A nanobody against an HNH nuclease domain protein

The starting design is a 116-residue nanobody that sits against a largely loop-built surface of its target, an HNH nuclease domain-containing protein from a marine sediment metagenome. None of these binders has been made or tested: all structures and binding effects are predictions.

Target: MLSLNSLSLDYMWENVSRGDPDECWEWLGERHKSGHGRLKAVNHAGKEIYLSAHRVIWGLVNGREGIKRKTLHHECENPPCCNLRHLQPMTKAAHVDLHRPKEGDNE

Starting design: QVQLQESGGGLVQAGGSLRLSCVASGRTYRLNRMVWFRQAPGKERKFVAAIVRGRIKYAESVKGRFTISRDNAKNTVHLQMNSLKPEDTAVYYCHSWDRRYKENYWGKGTQVTVSS

Folding the sequences together gives this model.
């Protein structure tokens, strides 16, 4: 079982198939039923928790403040992708609106 | 239901070779994604090699020694392991994700033991 203290970018990238900068970079481990990459870890209290691979990588690179209470949207629409160039933080309301068909218009 | 079964493990002396197989059976399963992991006693499960969407990746510790390959006619993925070292001693697991049913699959594992 991986402890939270053992999470590093080096560890995370070892589990990602990285290619060219514009390609999807797929998580190689288990996935949530949504298709997103996941991993188990143990917190400081000894409790098992599940983490989203793309959110862990984002937080390690950019800090967690930008994704607190937000969805990390996959612009590539490939859920296991961990290429940060393909991710955009957004509120849940904005994310729902992104997928809703809209009548009317562009101006 | 999809089932994965590893085979080909065993005891071998350092410098030797083994060929592992992972056979997929069950529903209409296709080998678009197959990943080998290994777990040494008392350690975390670690990535070894993968074929995903035609792209092949190896862990740095096995590059040049291990070769992953796929036989679609037999729904089988192989891991050819050459120049084996005692550090390669582990249970080797194959893993896949089924996009249609949104399920993770793991084999039961095959033991590889490399004696010095």

Numbering runs sequentially along each chain, not by an antibody scheme. The binder's CDR3 lies along the target's Gly29 to Gly35, while Val35 and Phe47 of the binder cover target Leu28. In CDR2, Arg53 and Arg55 pair with the target's Glu26 and Glu23. Each round edits the working design, the best so far.

Round 1. Arg55→Glu/His95→Phe replaces a salt bridge to target Glu23 and a CDR3 histidine that touches target Gly29 and Glu30, hydrogen-bonding to the glycine's backbone. The pair is predicted to weaken binding greatly. The model cannot place the binder reliably. Setting one acid opposite another may contribute, but the edits cannot be separated.

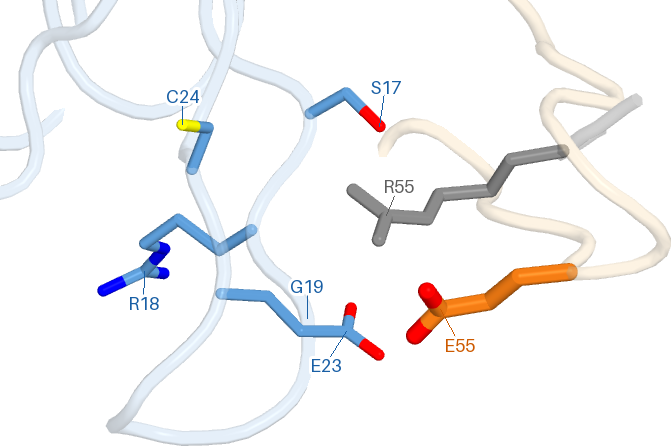
Arg55→Glu near target Ser17, Glu23 and Cys24, with the old side chain gray, the new one orange and target residues blue. Here and below, any dashes link polar atoms that lie close in one sampled model; the text goes by what most predictions agree on, which may be fewer bonds.

Round 2. Asn104→Leu changes a CDR3 residue that rests against target Glu30 and hydrogen-bonds to the backbone of target Arg31. This is expected to hurt badly. No dependable pose emerges. Leucine is similar in size but has no polar side-chain atoms, suggesting that the hydrogen bond is an anchor.

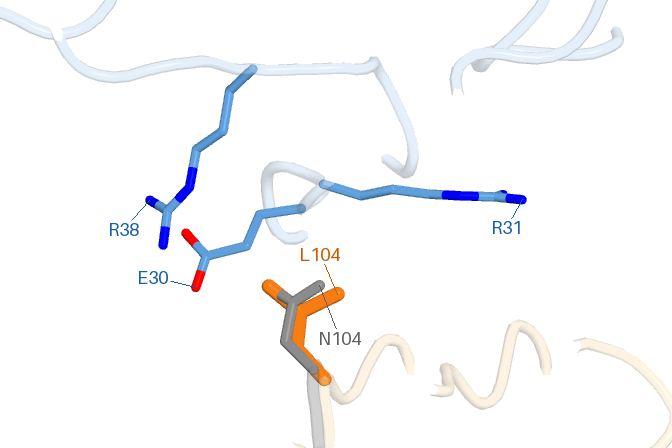
Asn104→Leu, laid onto the earlier pose, with target Glu30, Arg31 and Arg38.

Round 3. His95→Leu removes the histidine's contacts with target Gly29 and Glu30. The edit is predicted to strengthen binding and enters the working design. The binder shifts: Leu95 meets target Arg31, and binder Arg33 gains a salt bridge to target Glu26. A branched, nonpolar side chain may let the surfaces settle together better than the ring does.

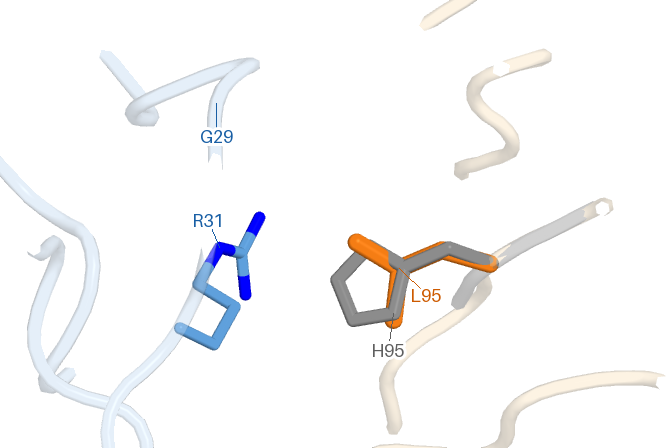
His95→Leu beside target Gly29 and Arg31, with the old binder laid onto the new pose.

Round 4. Arg99→Tyr/Tyr101→Thr alters CDR3, where Arg99 now touches target Asn78 and hydrogen-bonds to the backbone of target Cys76, while Tyr101 has no lasting partner. The variant is more likely to bind, by the model, so both edits carry forward. Neither new residue keeps hold of the target. The pose moves again, and binder Glu44 bonds to the backbone of target Met1, but the contacts offer no clear explanation.

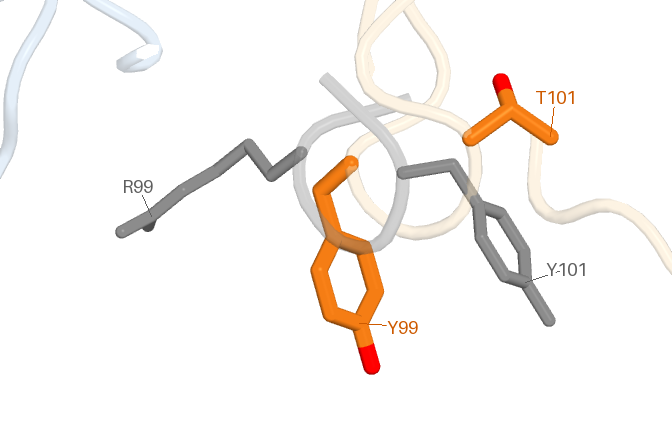
Arg99→Tyr/Tyr101→Thr, with the old binder laid onto the new pose and no target residue near enough to draw.

Round 5. Met34→Ala shortens a CDR1 residue that has no regular contact with the target. It is predicted to be very harmful. Ala34 also stays clear of the target, yet the pose shifts and binder Arg33 loses its bond to the backbone of target Trp27. The effect is probably indirect, through how the neighboring residues are held.

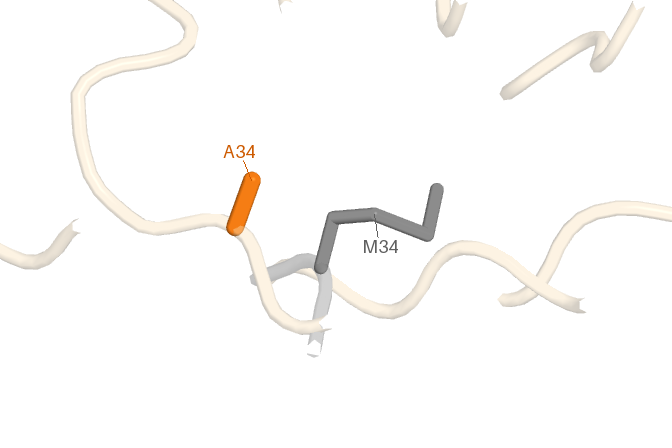
Met34→Ala, with no target residue near enough to draw.

Round 6. Arg33→Tyr/Arg53→Tyr replaces two salt bridges to target Glu26. Arg33 also bonds to the backbone of target Trp27 and lies near the like charge of target Arg31. Together the edits are expected to hurt. Tyr33 bonds to the target backbone at Trp27 and Gly29, but Tyr53 only grazes Glu26 and Arg31. Leaving Glu26 without either positive partner is a plausible cost.

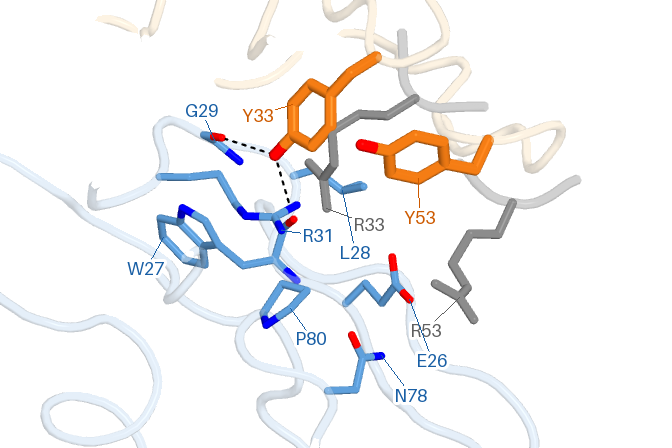
Arg33→Tyr/Arg53→Tyr with target Glu26, Trp27, Gly29 and Arg31.

Round 7. Leu95→Met/Trp97→His changes the leucine, now against target Gly29 and Glu30, and the tryptophan covering target Arg31 and Gly35. By the model, this variant is far less likely to bind. Its position on the target becomes uncertain. Histidine offers much less flat surface than tryptophan, though the flexible methionine could also be responsible.

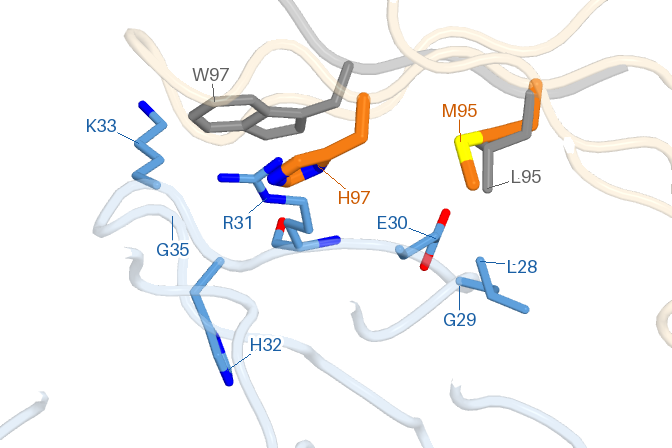
Leu95→Met/Trp97→His, laid onto the earlier pose, along target Leu28 to Lys33 and Gly35.

Round 8. Arg33→Asp/Met34→Ala reverses the charge that pairs with target Glu26 and sits near target Arg31, removes its bond to target Trp27, and trims the noncontacting methionine. The combination is predicted to be helpful and becomes the working design. Neither new residue holds a contact, but binder Tyr99 now hydrogen-bonds to Arg31. Since Ala34 alone is predicted to hurt, Asp33 makes the difference in this pairing, perhaps by relieving repulsion with Arg31.

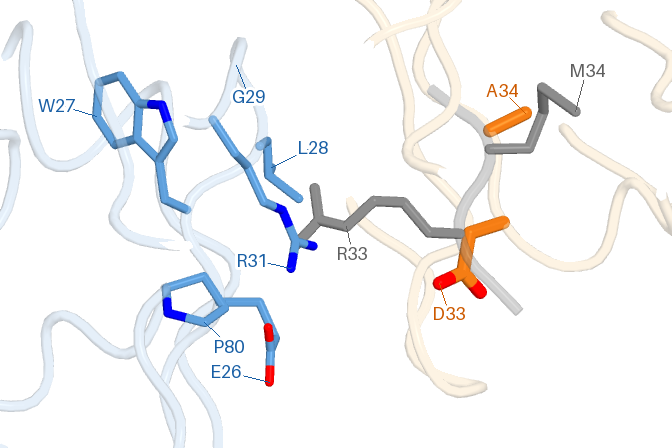
Arg33→Asp/Met34→Ala near target Glu26, Trp27 and Arg31.

Round 9. Trp97→Tyr/Asn104→Asp edits the ring over target Arg31 and Gly35 and the amide that touches Glu30 and bonds to the Arg31 backbone. A steep drop in binding is predicted. The model finds no convincing placement. The smaller ring may cover too little, or Asp104, which lacks the amide's donor group, may be repelled by Glu30.

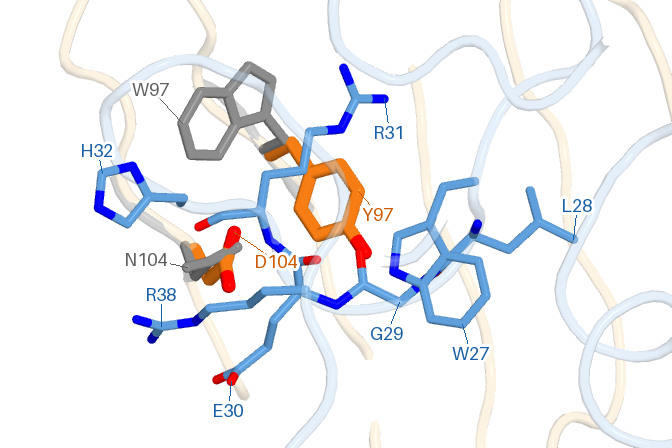
Trp97→Tyr/Asn104→Asp, laid onto the earlier pose, near target Glu30, Arg31 and Arg38.

Round 10. Leu95→His restores the starting residue where leucine rests on target Gly29. This is predicted to weaken binding. His95 touches target Glu30 instead, and binder Arg55 loses two backbone hydrogen bonds. As in round 3, leucine appears to seat the binder better, with effects reaching CDR2.

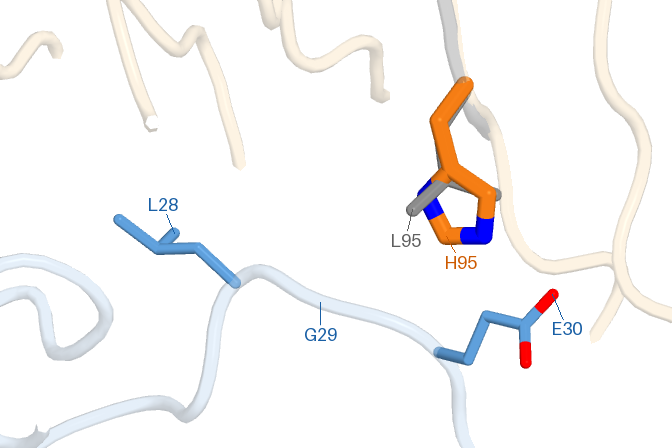
Leu95→His beside target Leu28, Gly29 and Glu30.

Round 11. Val35→Met/Lys57→Tyr replaces a contact with target Leu28 and a lysine that now hydrogen-bonds to the target backbone at Trp13, Glu14 and Val16. The pair is predicted to be harmful. Met35 only brushes target Leu28 and Gly29, while Tyr57 leans on Ser17 and Leu28. Binder Ala50 and Val52 leave Leu28, so both lost bonds and poorer fit may count.

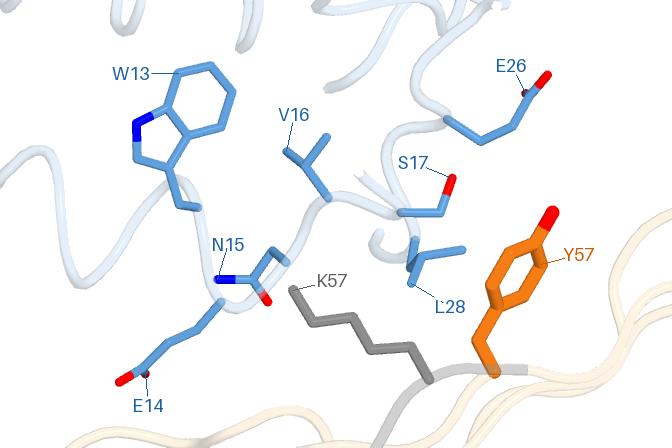
Lys57→Tyr with target Trp13 to Ser17 and Leu28.

Round 12. Lys57→Ile removes those three backbone bonds with no other edit. The model rates the result less likely to bind. Ile57 reaches only target Ser17, and binder Val35 and Ala50 lose target Leu28. Lysine's charged amine probably suits the backbone carbonyls at the end of this target helix, which a hydrocarbon cannot satisfy.

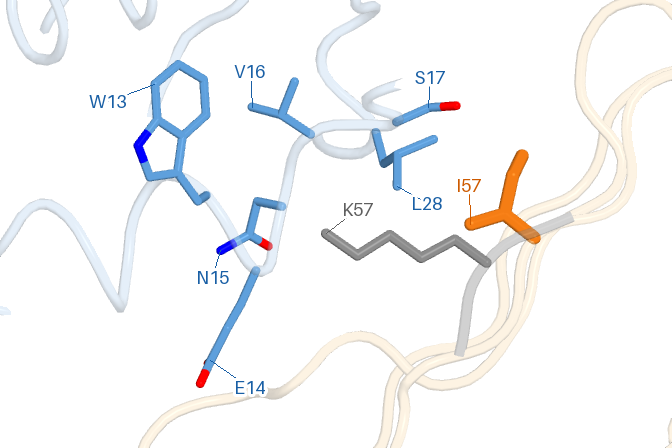
Lys57→Ile facing target Trp13 to Ser17 and Leu28.

Round 13. Asp33→Asn/Val52→Leu neutralizes an aspartate with no fixed partner and enlarges a valine nestled against target Glu26 and Leu28. These edits are expected to hurt considerably. Asn33 remains unpaired, and Leu52 scarcely reaches either of valine's partners. Lost negative charge near target Arg31, a poorer fit at position 52, or both could explain it.

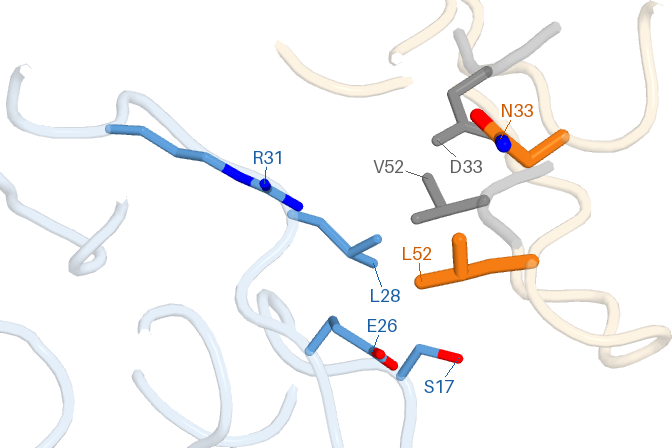
Asp33→Asn/Val52→Leu near target Glu26, Leu28 and Arg31.

Round 14. Lys57→Ala/Tyr99→Thr removes the lysine's three backbone bonds and the tyrosine's bond to target Arg31. Weaker binding is predicted. Ala57 just skims target Ser17, and Thr99 finds no partner. Both seem too short to replace the lost bonds, though their shares of the cost are unknown.

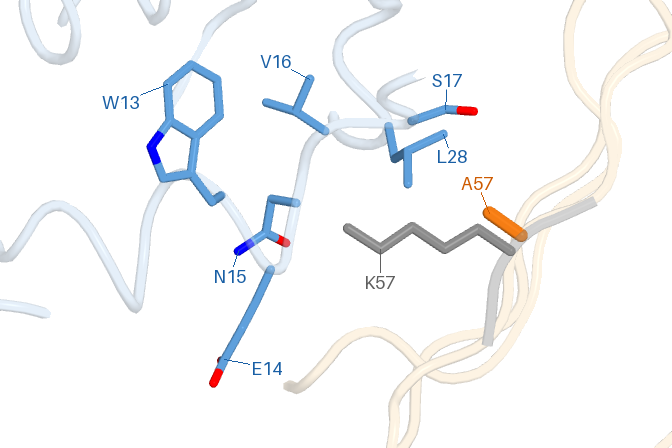
Lys57→Ala opposite target Trp13 to Ser17 and Leu28.

Round 15. Arg55→Lys/Leu95→Asp changes the leucine on target Gly29 and an arginine that pairs with target Glu23 while bonding to the backbone of Ser17 and Cys24. The prediction is a large loss of binding. No trustworthy pose remains. Lysine keeps the charge without arginine's broad array of donors, and Asp95 puts an acid near target Glu30; either could matter.

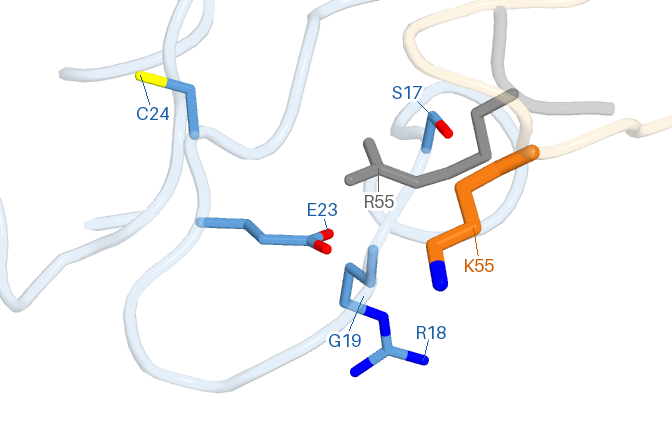
Arg55→Lys near target Ser17, Glu23 and Cys24.

Round 16. Val52→Met lengthens the side chain touching target Glu26 and Leu28. This edit is expected to hurt. Met52 keeps only Leu28, and the binder's Arg55 and Lys57 each lose a backbone bond. As with leucine, extra length seems to disturb the fit of CDR2.

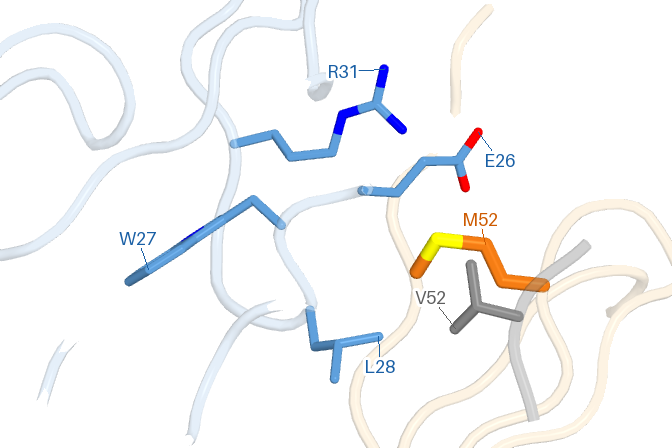
Val52→Met beside target Glu26 and Leu28.

Round 17. Arg55→Tyr replaces the salt bridge to target Glu23 and the bonds to target Ser17 and Cys24. It is predicted to weaken binding sharply. Tyr55 merely lies against Glu23, and binder Lys57 loses two of its bonds. Arginine's charge and multiple donors probably secure the whole loop.

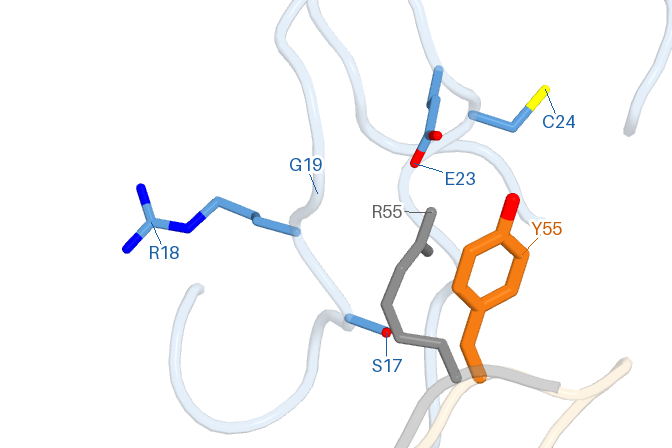
Arg55→Tyr with target Ser17, Glu23 and Cys24.

Round 18. Lys57→Leu swaps out the amine bonded to target Trp13, Glu14 and Val16. The change is predicted to be harmful. Leu57 touches target Ser17 and Leu28, while binder Val35 and Ala50 lose Leu28. Again, nonpolar contact apparently cannot repay the missing hydrogen bonds.

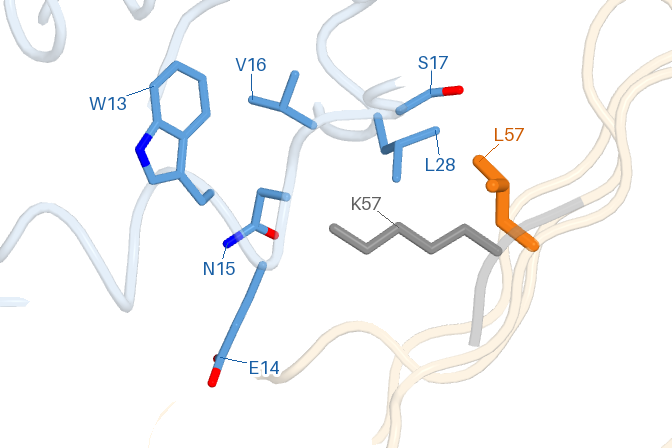
Lys57→Leu near target Trp13 to Ser17 and Leu28.

The best design is that of round 8, carrying Arg33→Asp/Met34→Ala/His95→Leu/Arg99→Tyr/Tyr101→Thr. Its interface is modelled with confidence, and it is predicted to bind far better than the start.

Final design: QVQLQESGGGLVQAGGSLRLSCVASGRTYRLNDAVWFRQAPGKERKFVAAIVRGRIKYAESVKGRFTISRDNAKNTVHLQMNSLKPEDTAVYYCLSWDYRTKENYWGKGTQVTVSS

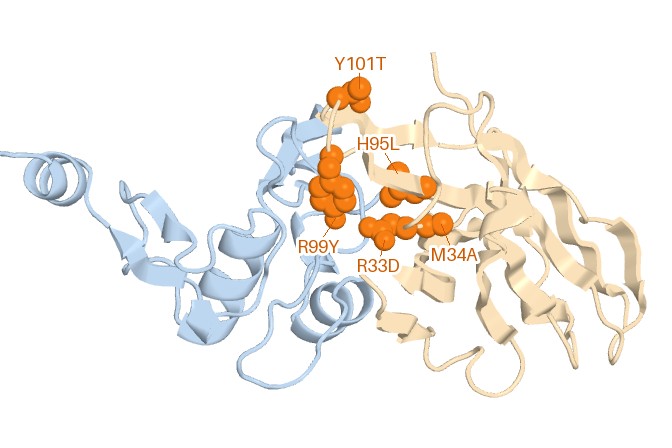
The final complex, with the target pale blue, the binder pale orange and side chains that differ from the start as orange spheres.

The predictions favor a binder that meets this target's exposed backbone and acids with well-placed donors. The clearest cases are Arg55 at target Glu23, Lys57 at the backbone of target Trp13, Glu14 and Val16, and Asn104 at the backbone of target Arg31. Binder Arg53 and Trp106 add polar contacts to target Glu26 and Glu30.

Between these anchors, the model prefers modest nonpolar side chains: binder Val52, alongside Val35, Phe47 and Ala50, around target Leu28, and Leu95 against target Gly29. Near target Arg31 it favors binder Trp97, Tyr99 and Asp33, although these are only ever edited together with another position. It disfavors hydrophobic replacements for the anchoring donors, longer side chains at 52, histidine at 95, and trimming Met34 while Arg33 remains.